Designing a minibinder against Bacillus DNA polymerase III subunit gamma and tau

An exposed strand edge poses a double problem: its backbone needs hydrogen-bond partners, while the greasy side chains beside it need cover. This site on Bacillus DNA polymerase III subunit gamma and tau also has charged groups at its rim. No binding was measured; all structures and outcomes here are computed predictions.

Target sequence: MNINENLKIIGRIGTGKTTILKELATKLDNVMVLDFIGEYEDLKELFEGDKLNVINLCNRTCPKVELSKEIIDLAKQHDFVIIDETFYLFAEEVKEFLSFLQQMKEANTKVIASFQTLPPIEIDIEFPQFIMLNQ

Starting binder, 94 residues: SFEGETPEERRRRFRRARRRLRRLSRRLRRVLEESEEDSEEALEELDEIIEELIEVLREAFGFKVIAIFAKSTKSKANVIRQLLAQGFRLANLA

A model of the two together, with the target as the first chain:
């Protein structure tokens, strides 16, 4: 699989999105994972150093999840950013997530993001490659 | 590639895409109304619609479908509906 543009993975709960994202996290180099579901801790134990960096954002108490400047700056140092359950980043404010995507583009960082359904059109156009999972 | 395309050429490309999407939408409805669920004929027809949708998304909007995972008539129909919705939304951005 050749990932040279932002990639969206679309599928409802239980269709295998996390499985695919974990495979990508292990096969790609220089990856940061924004883990909103708490399912990537096993990969932390298998991979060390700069190959894979997992940021566990699960169980945040704020309904709106805002990425700190420190997390965004760290993401810019990676070739790929994987986001599992992207809804947490755009649920209340699409503009903030679009700003994040623009910063990733400026850093030449590709975003690989999961969605349960097609996202709002402003986000959708930023992911010209996609995988669609359906039962 | 859309490099060097004029606004009028873009409008024509989007109009052609909308026409193809409408034909495929009608074709989907016909297959679901006239074919036996999960028959080899129905599944093959739905796969042909999916292949055409992939081409429309690539040719009109530059979108690349990497993979689609759907086996039944119901799941293939759901994929087709989602791809049609995406195509119409993209065509309306112009």
């Amino acid at each position: 699989m050749n990932i040279n543009e932002n990639l969206k993975i679309i599928g409802r709960i239980g269709t295998g999105k996390t499985t695919i994202l974990k495979e990508l996290a292990t096969k790609l180099d220089n990856v940061m994972v924004l883990d909103f579901i708490g399912e990537y801790e096993d990969l932390k134990e298998l991979f060390e150093g700069d190959k894979l960096n997992v940021i566990n954002l699960c169980n945040r108490t704020c309904p709106k999840v805002e990425l700190s400047k420190e997390i965004i700056d760290l993401a810019k140092q990676h070739d790929f950013v994987i986001i599992d359950e992207t809804f947490y980043l755009f649920a209340e404010e699409v503009k903030e997530f679009l700003s994040f995507l623009q910063q990733m583009k400026e850093a030449n960082t590709k975003v690989i993001a999961s969605f349960q359904t097609l996202p709002p059109i402003e986000i959708d156009i930023e992911f010209p490659q996609f995988i669609m999972l359906n039962q | 590639s859309f490099e060097g395309e004029t606004p009028e050429e873009r409008r024509r490309r989007f109009r052609r895409a909308r026409r193809r999407l409408r034909r495929l939408s009608r074709r989907l409805r016909r297959v679901l109304e006239e074919s036996e669920e999960d028959s080899e004929e129905a599944l093959e027809e739905l796969d042909e619609i999916i292949e055409e949708l992939i081409e429309v998304l690539r040719e009109a909007f530059g979108f690349k479908v990497i993979a689609i995972f759907a086996k039944s008539t119901k799941s293939k129909a759901n994929v087709i509906r989602q791809l049609l919705a995406q195509g119409f939304r993209l065509a309306n951005l112009a």

In the starting model, binder residues 64 to 69 ran alongside target residues 128 to 134, pairing backbone to backbone. The binder's third helix lay across target Phe130 and Met132 and reached Leu118, Ile121 and Asp124. Every mutation below is in the binder, and each step was built on and compared with the best design so far.

Step 1. With L57E+A67I in place, predicted binding was far weaker. Binder Leu57 had rested against target Phe130, and Ala67, in the pairing strand, against target Ile131. The variant could not be placed reliably, so the cost of putting a charge beside an aromatic ring is only a possible explanation.

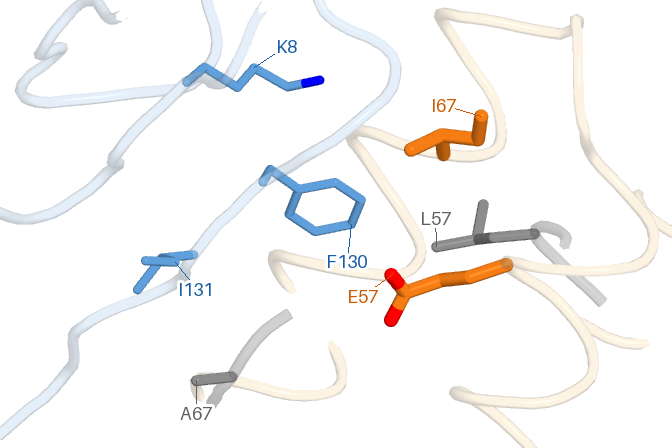
A67I and L57E overlaid on the earlier pose near target Phe130 and Ile131, with old side chains gray, new ones orange and target residues blue. In every panel, a dashed line is a polar contact in that particular model; the text counts only contacts that most of the models share.

Step 2. As for F63R+A70I+V79L, modelled binding suffered badly. Binder Phe63 had covered target Ile125, Pro128 and Phe130, Val79 had met Met132 and Asn134, and Ala70 had grazed Asn134. Arginine seems ill suited to that first, nonpolar patch, but no dependable complex emerged to check the idea.

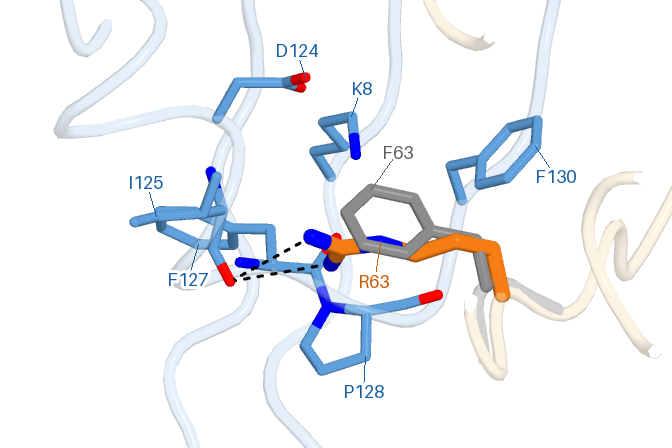
F63R near target Ile125, Pro128 and Phe130.

Step 3. Introducing F63Y+L93V decreased predicted affinity. The new tyrosine hydrogen-bonded to target Asp124 but left Ile125, while valine kept leucine's contact with target Ile121. Binder Arg89 lost its salt bridge to Asp124, and Ser75 its contact with target Asn134. The added hydroxyl may have displaced a more useful partner.

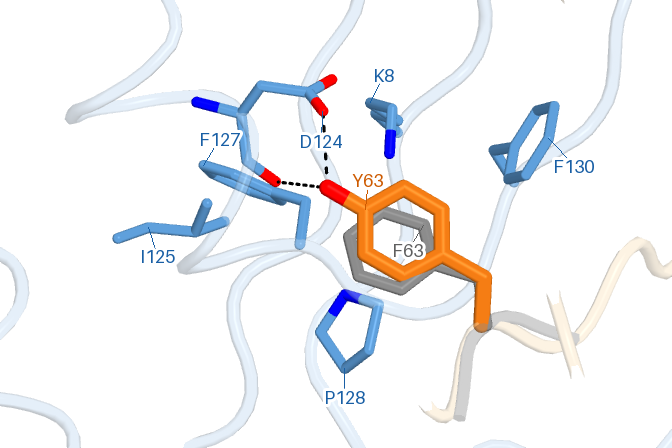
F63Y beside target Asp124, Pro128 and Phe130.

Step 4. Looking at A70K+L83M, the computed verdict was strongly unfavorable. Binder Ala70 was peripheral, whereas Leu83, on the third helix, had sat against target Phe130 and Met132. Flexible methionine might fill that space less well, though the variant's placement was too uncertain to tell.

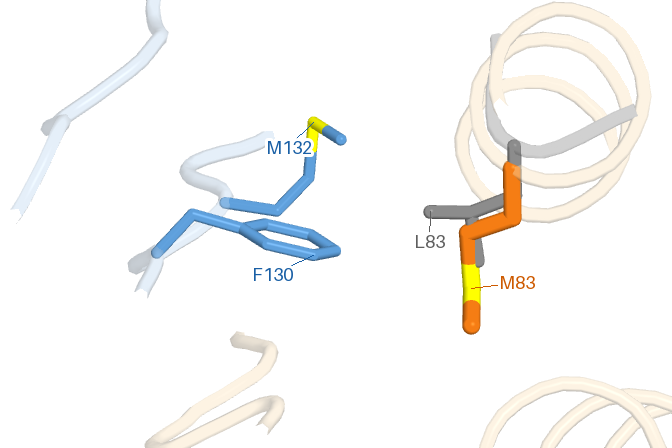
L83M with target Phe130 and Met132.

Step 5. The L90Y+L93A variant's predicted affinity sank below that of the starting design. Binder Leu90 had only brushed target Ile121 and Ile125; tyrosine engaged both and hydrogen-bonded to Asp124. Alanine at 93, however, no longer held Ile121, a loss that may have outweighed the additions.

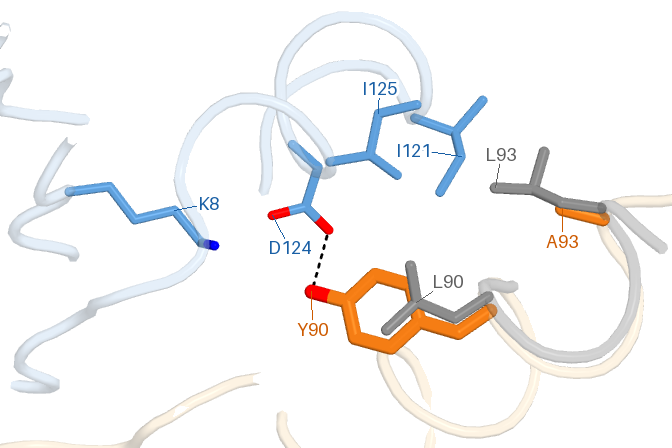
L90Y and L93A near target Ile121, Asp124 and Ile125.

Step 6. The way I see it, Q86M was a large gain for predicted binding, and it was carried forward. On the third helix, glutamine had touched target Leu118 and hydrogen-bonded to Asp124. Methionine gave up that bond, kept Leu118 and reached Phe130. I infer that this spot rewards hydrophobic cover more than a polar bond that must compete with water.

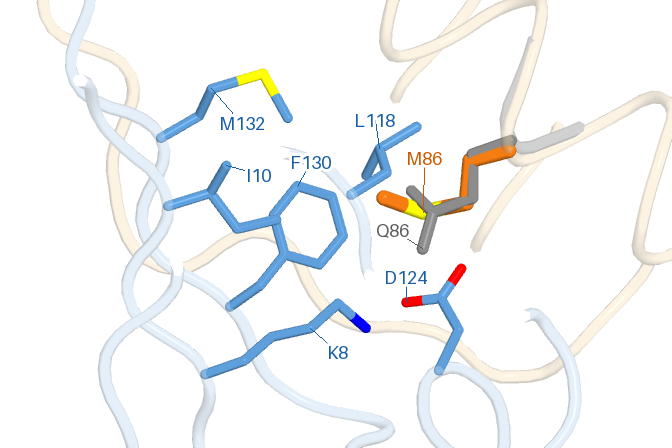
Q86M among target Leu118, Asp124 and Phe130.

Step 7. With K64R+M86I in place, modelled binding was far weaker than for the Q86M design. Binder Arg64 kept the backbone pairing and, along with Ile66, picked up target Gln129. Ile86 still met target Leu118 and Phe130, but binder Val79 came off Met132. Perhaps the beta-branched isoleucine shifted the helix, although neither mutation was tested alone.

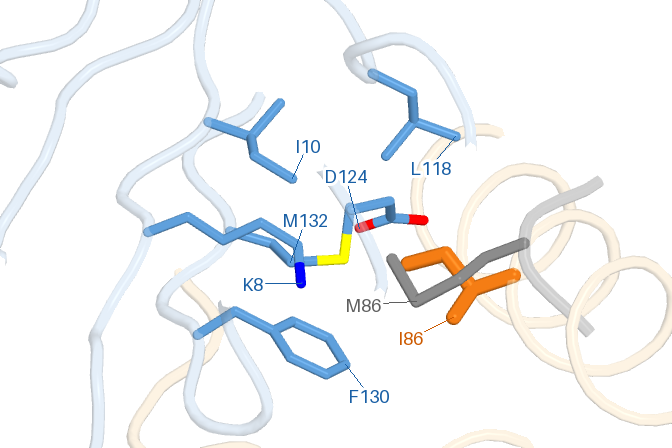
M86I near target Leu118, Phe130 and Met132.

Step 8. On the matter of G62A+I68V+V79D, predicted binding suffered heavily. Binder position 62 stayed marginal, and Val68 settled against target Met132. Asp79 hydrogen-bonded to target Asn134, while binder Phe69 lost its backbone bond to that residue. A carboxylate beside Met132 and a frayed strand end are both plausible costs.

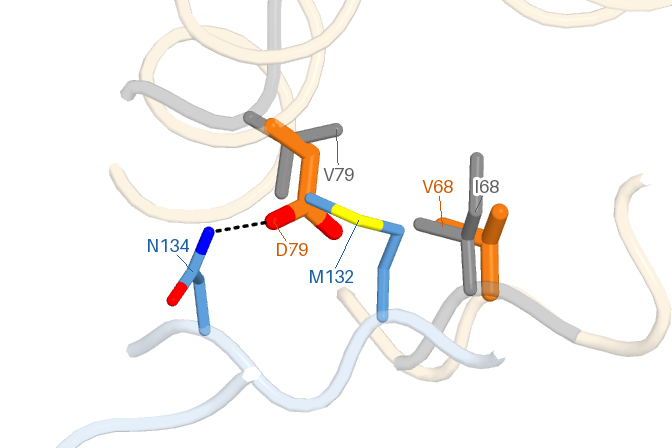
V79D and I68V with target Met132 and Asn134.

Step 9. Introducing V79I lowered the computed affinity. Isoleucine touched target Met132 and Asn134 just as valine had, but binder Leu83, a helical turn away, lost Met132. Even one extra carbon, it seems, can disturb a neighbor's packing.

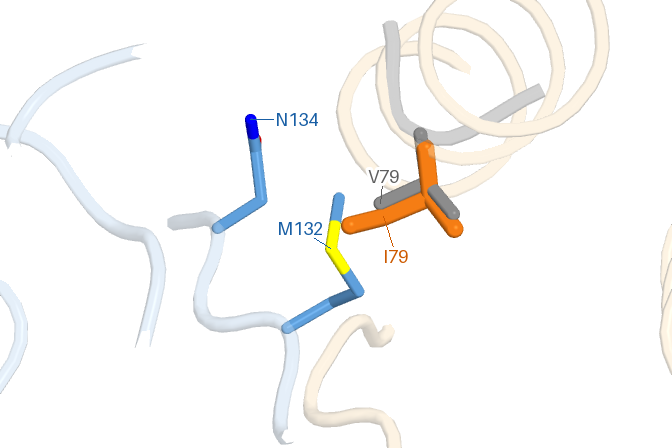
V79I beside target Met132 and Asn134.

Step 10. For K64T+I66L, the predicted verdict was favorable, and both joined Q86M in the best design so far. Threonine preserved the backbone bonds to target Pro128 and Phe130. Leucine kept target Met1 and its own backbone bond, but traded packing against Phe130 and Ile131 for Leu7. Branching farther from the backbone may suit this corner, though the credit cannot be divided.

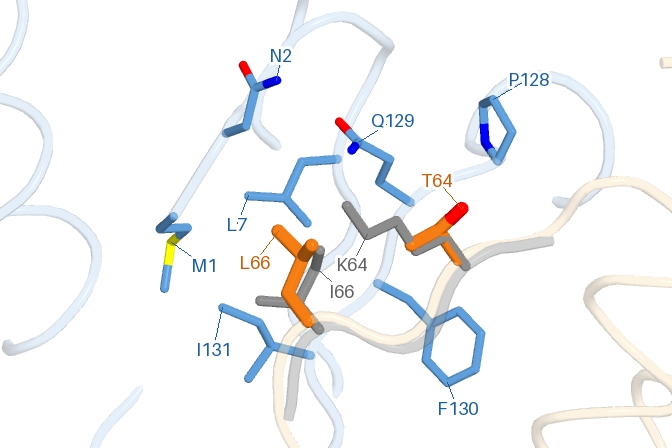
I66L and K64T near target Met1, Leu7, Pro128 and Phe130.

Step 11. The L66Q+V79N variant's expected affinity fell below that of the step 10 design. Binder Gln66 bonded to the backbone of target Asn2 and touched Ile131, but left Leu7. Asn79 stayed on target Met132, and binder Asn78 gained Gln135. Amides are costly to strip of water, and the new contacts probably did not repay that.

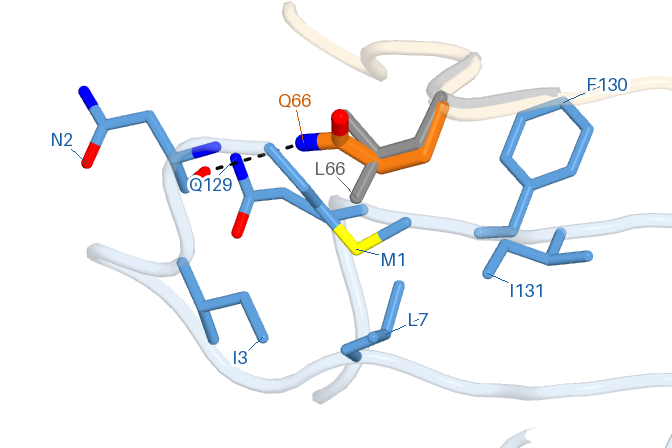
L66Q among target Met1, Asn2, Leu7 and Ile131.

Step 12. I read A67I+R89I+L90M as a large loss for predicted binding. Ile67 kept alanine's contacts, and Met90 leaned on target Ile121 and Ile125. Ile89 retained Ile121 but forfeited arginine's salt bridge to target Asp124 and its bond to the Pro119 backbone. Among other shifts, binder Leu57 left target Phe130. Losing arginine is a likely cost, but so is bulk at 67, also present in step 1.

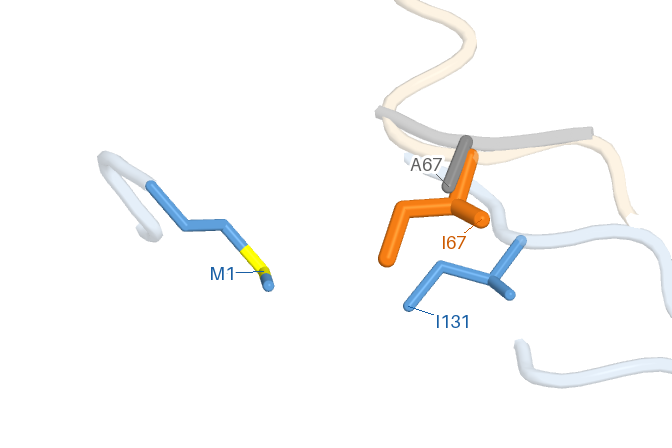
A67I with target Met1 and Ile131.

Step 13. With V65A+A67G+F69Q in place, predicted binding was stronger, and all three were kept. Binder Ala65 still reached target Phe130. Gly67 and Gln69 let go of target Ile131, which binder Leu66 picked up, yet their backbone bonds survived, as did the contact from 69 to target Leu133. Smaller side chains may let the strand settle, but the contacts do not clearly explain the gain.

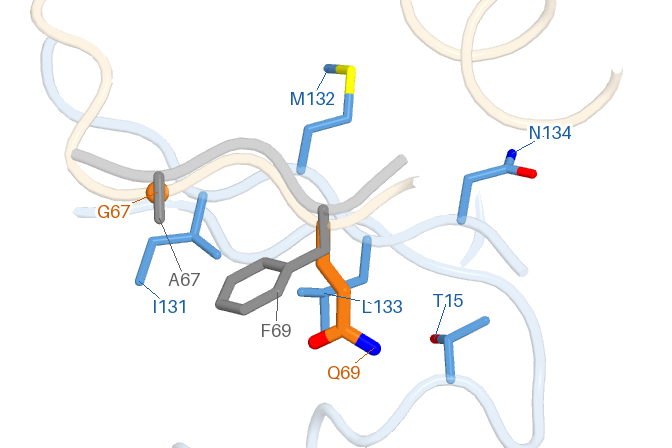
F69Q and A67G along target Ile131, Met132, Leu133 and Asn134.

Step 14. As for S75T, modelled binding was essentially unaffected, so serine stayed. Either residue, early in the third helix, lay against target Asn134 and Gln135, and the added methyl found no new partner.

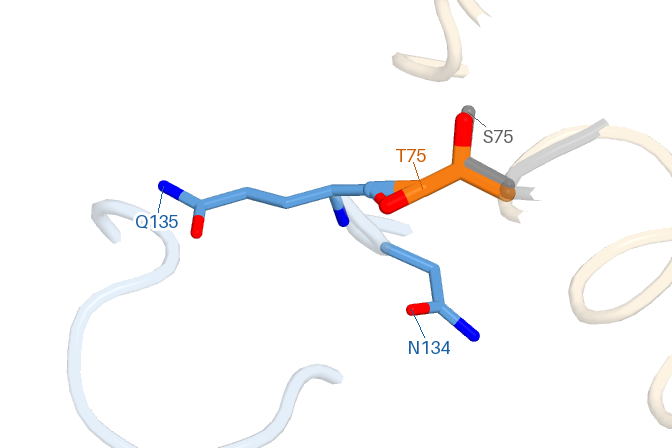
S75T beside target Asn134 and Gln135.

Step 15. Introducing Q69K left predicted affinity about the same, and glutamine was retained. Lysine made the same backbone bonds to target Met132 and Asn134 and also lay along Leu133, suggesting that the tip of this side chain matters little.

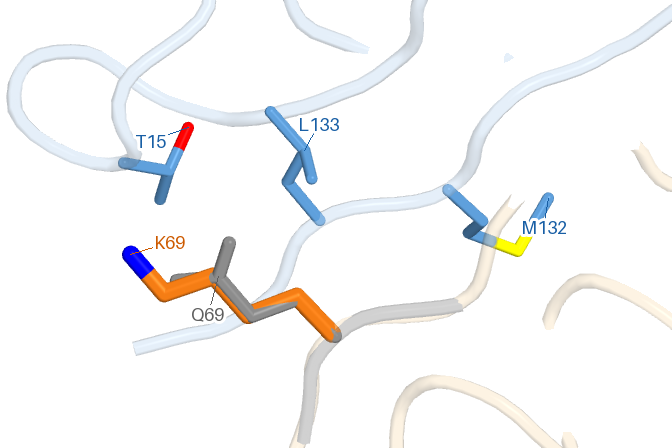
Q69K near target Thr15, Met132 and Leu133.

Step 16. Looking at A85Y, the computed verdict was neutral, and it was not adopted. Tyrosine rested on target Leu118, which alanine had hardly reached. Extra contact at this edge apparently bought little.

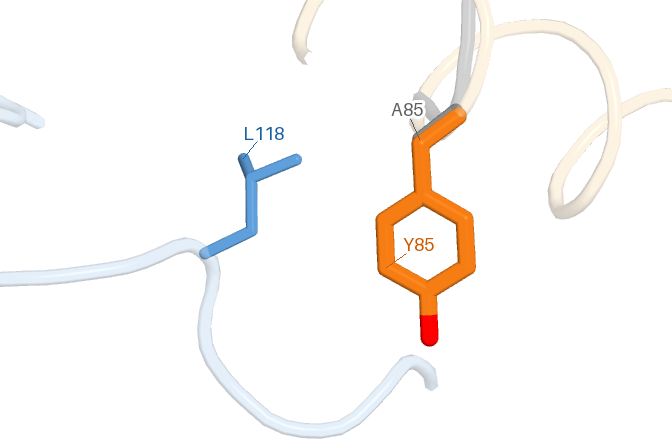
A85Y with target Leu118.

Step 17. The F63Y+I68P+M86L variant's predicted affinity dropped far below that of the step 13 design. Tyr63 again bonded to target Asp124, while Leu86 kept Leu118 but lacked methionine's reach to target Lys8 and Phe130. Pro68 touched target Leu133, but its binder neighbors Gly67 and Gln69 lost their backbone bonds to Met132. Proline's ring restricts the backbone and plausibly distorted the strand, though any of the three could have contributed.

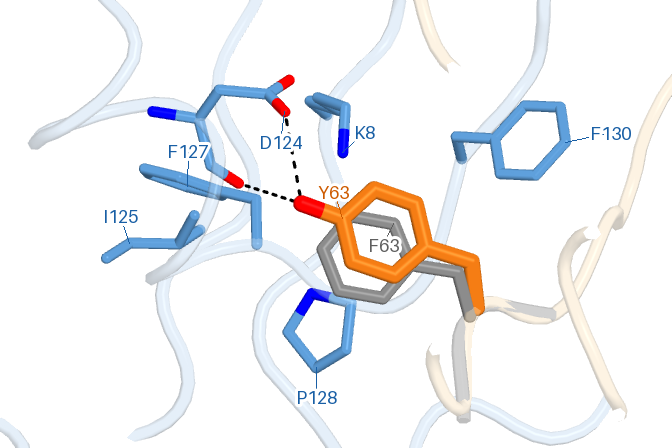
F63Y near target Asp124, Pro128 and Phe130.

The best design overall came from step 13 and carried K64T+V65A+I66L+A67G+F69Q+Q86M. It was predicted to bind far better than the start, with a confidently modelled interface.

Final sequence: SFEGETPEERRRRFRRARRRLRRLSRRLRRVLEESEEDSEEALEELDEIIEELIEVLREAFGFTALGIQAKSTKSKANVIRQLLAMGFRLANLA

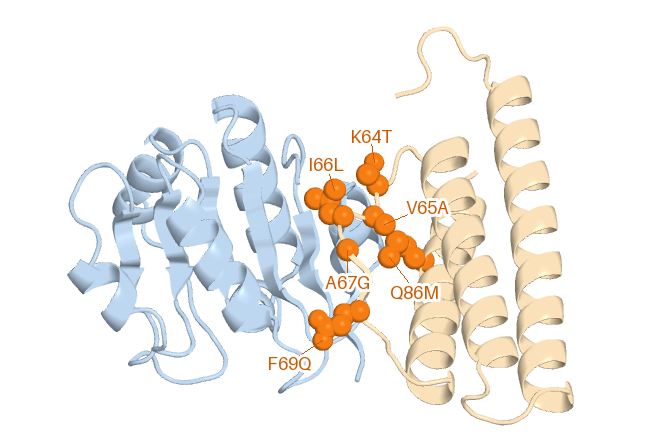
The final complex, with the target pale blue, the binder pale orange and side chains that differ from the start as orange spheres.

So what does this target want? The predictions favor a binder whose residues 64, 66, 67 and 69 pair with the backbone of target Pro128, Phe130, Met132 and Asn134. Thr64 with Leu66 suited that stretch, as did small residues at 65 and 67 together with glutamine or lysine at 69.

They also favor fitted hydrophobic cover over target Phe130, Met132 and the patch beside them, supplied by binder Leu57, Phe63, Val79, Leu83 and a long, unbranched Met86, the only gain traced to a single mutation. At the rim, they favor keeping binder Arg89 against target Asp124 and Leu93 against Ile121.

The models argue against extra bulk at 79. Less firmly, since those mutations came in groups, they argue against polar residues on the greasy patch, tyrosine at 63, isoleucine at 67, branching at 86 and proline in the strand. Every variant that added a side-chain hydrogen bond also lost other contacts and was predicted to bind worse, so check what a new bond displaces.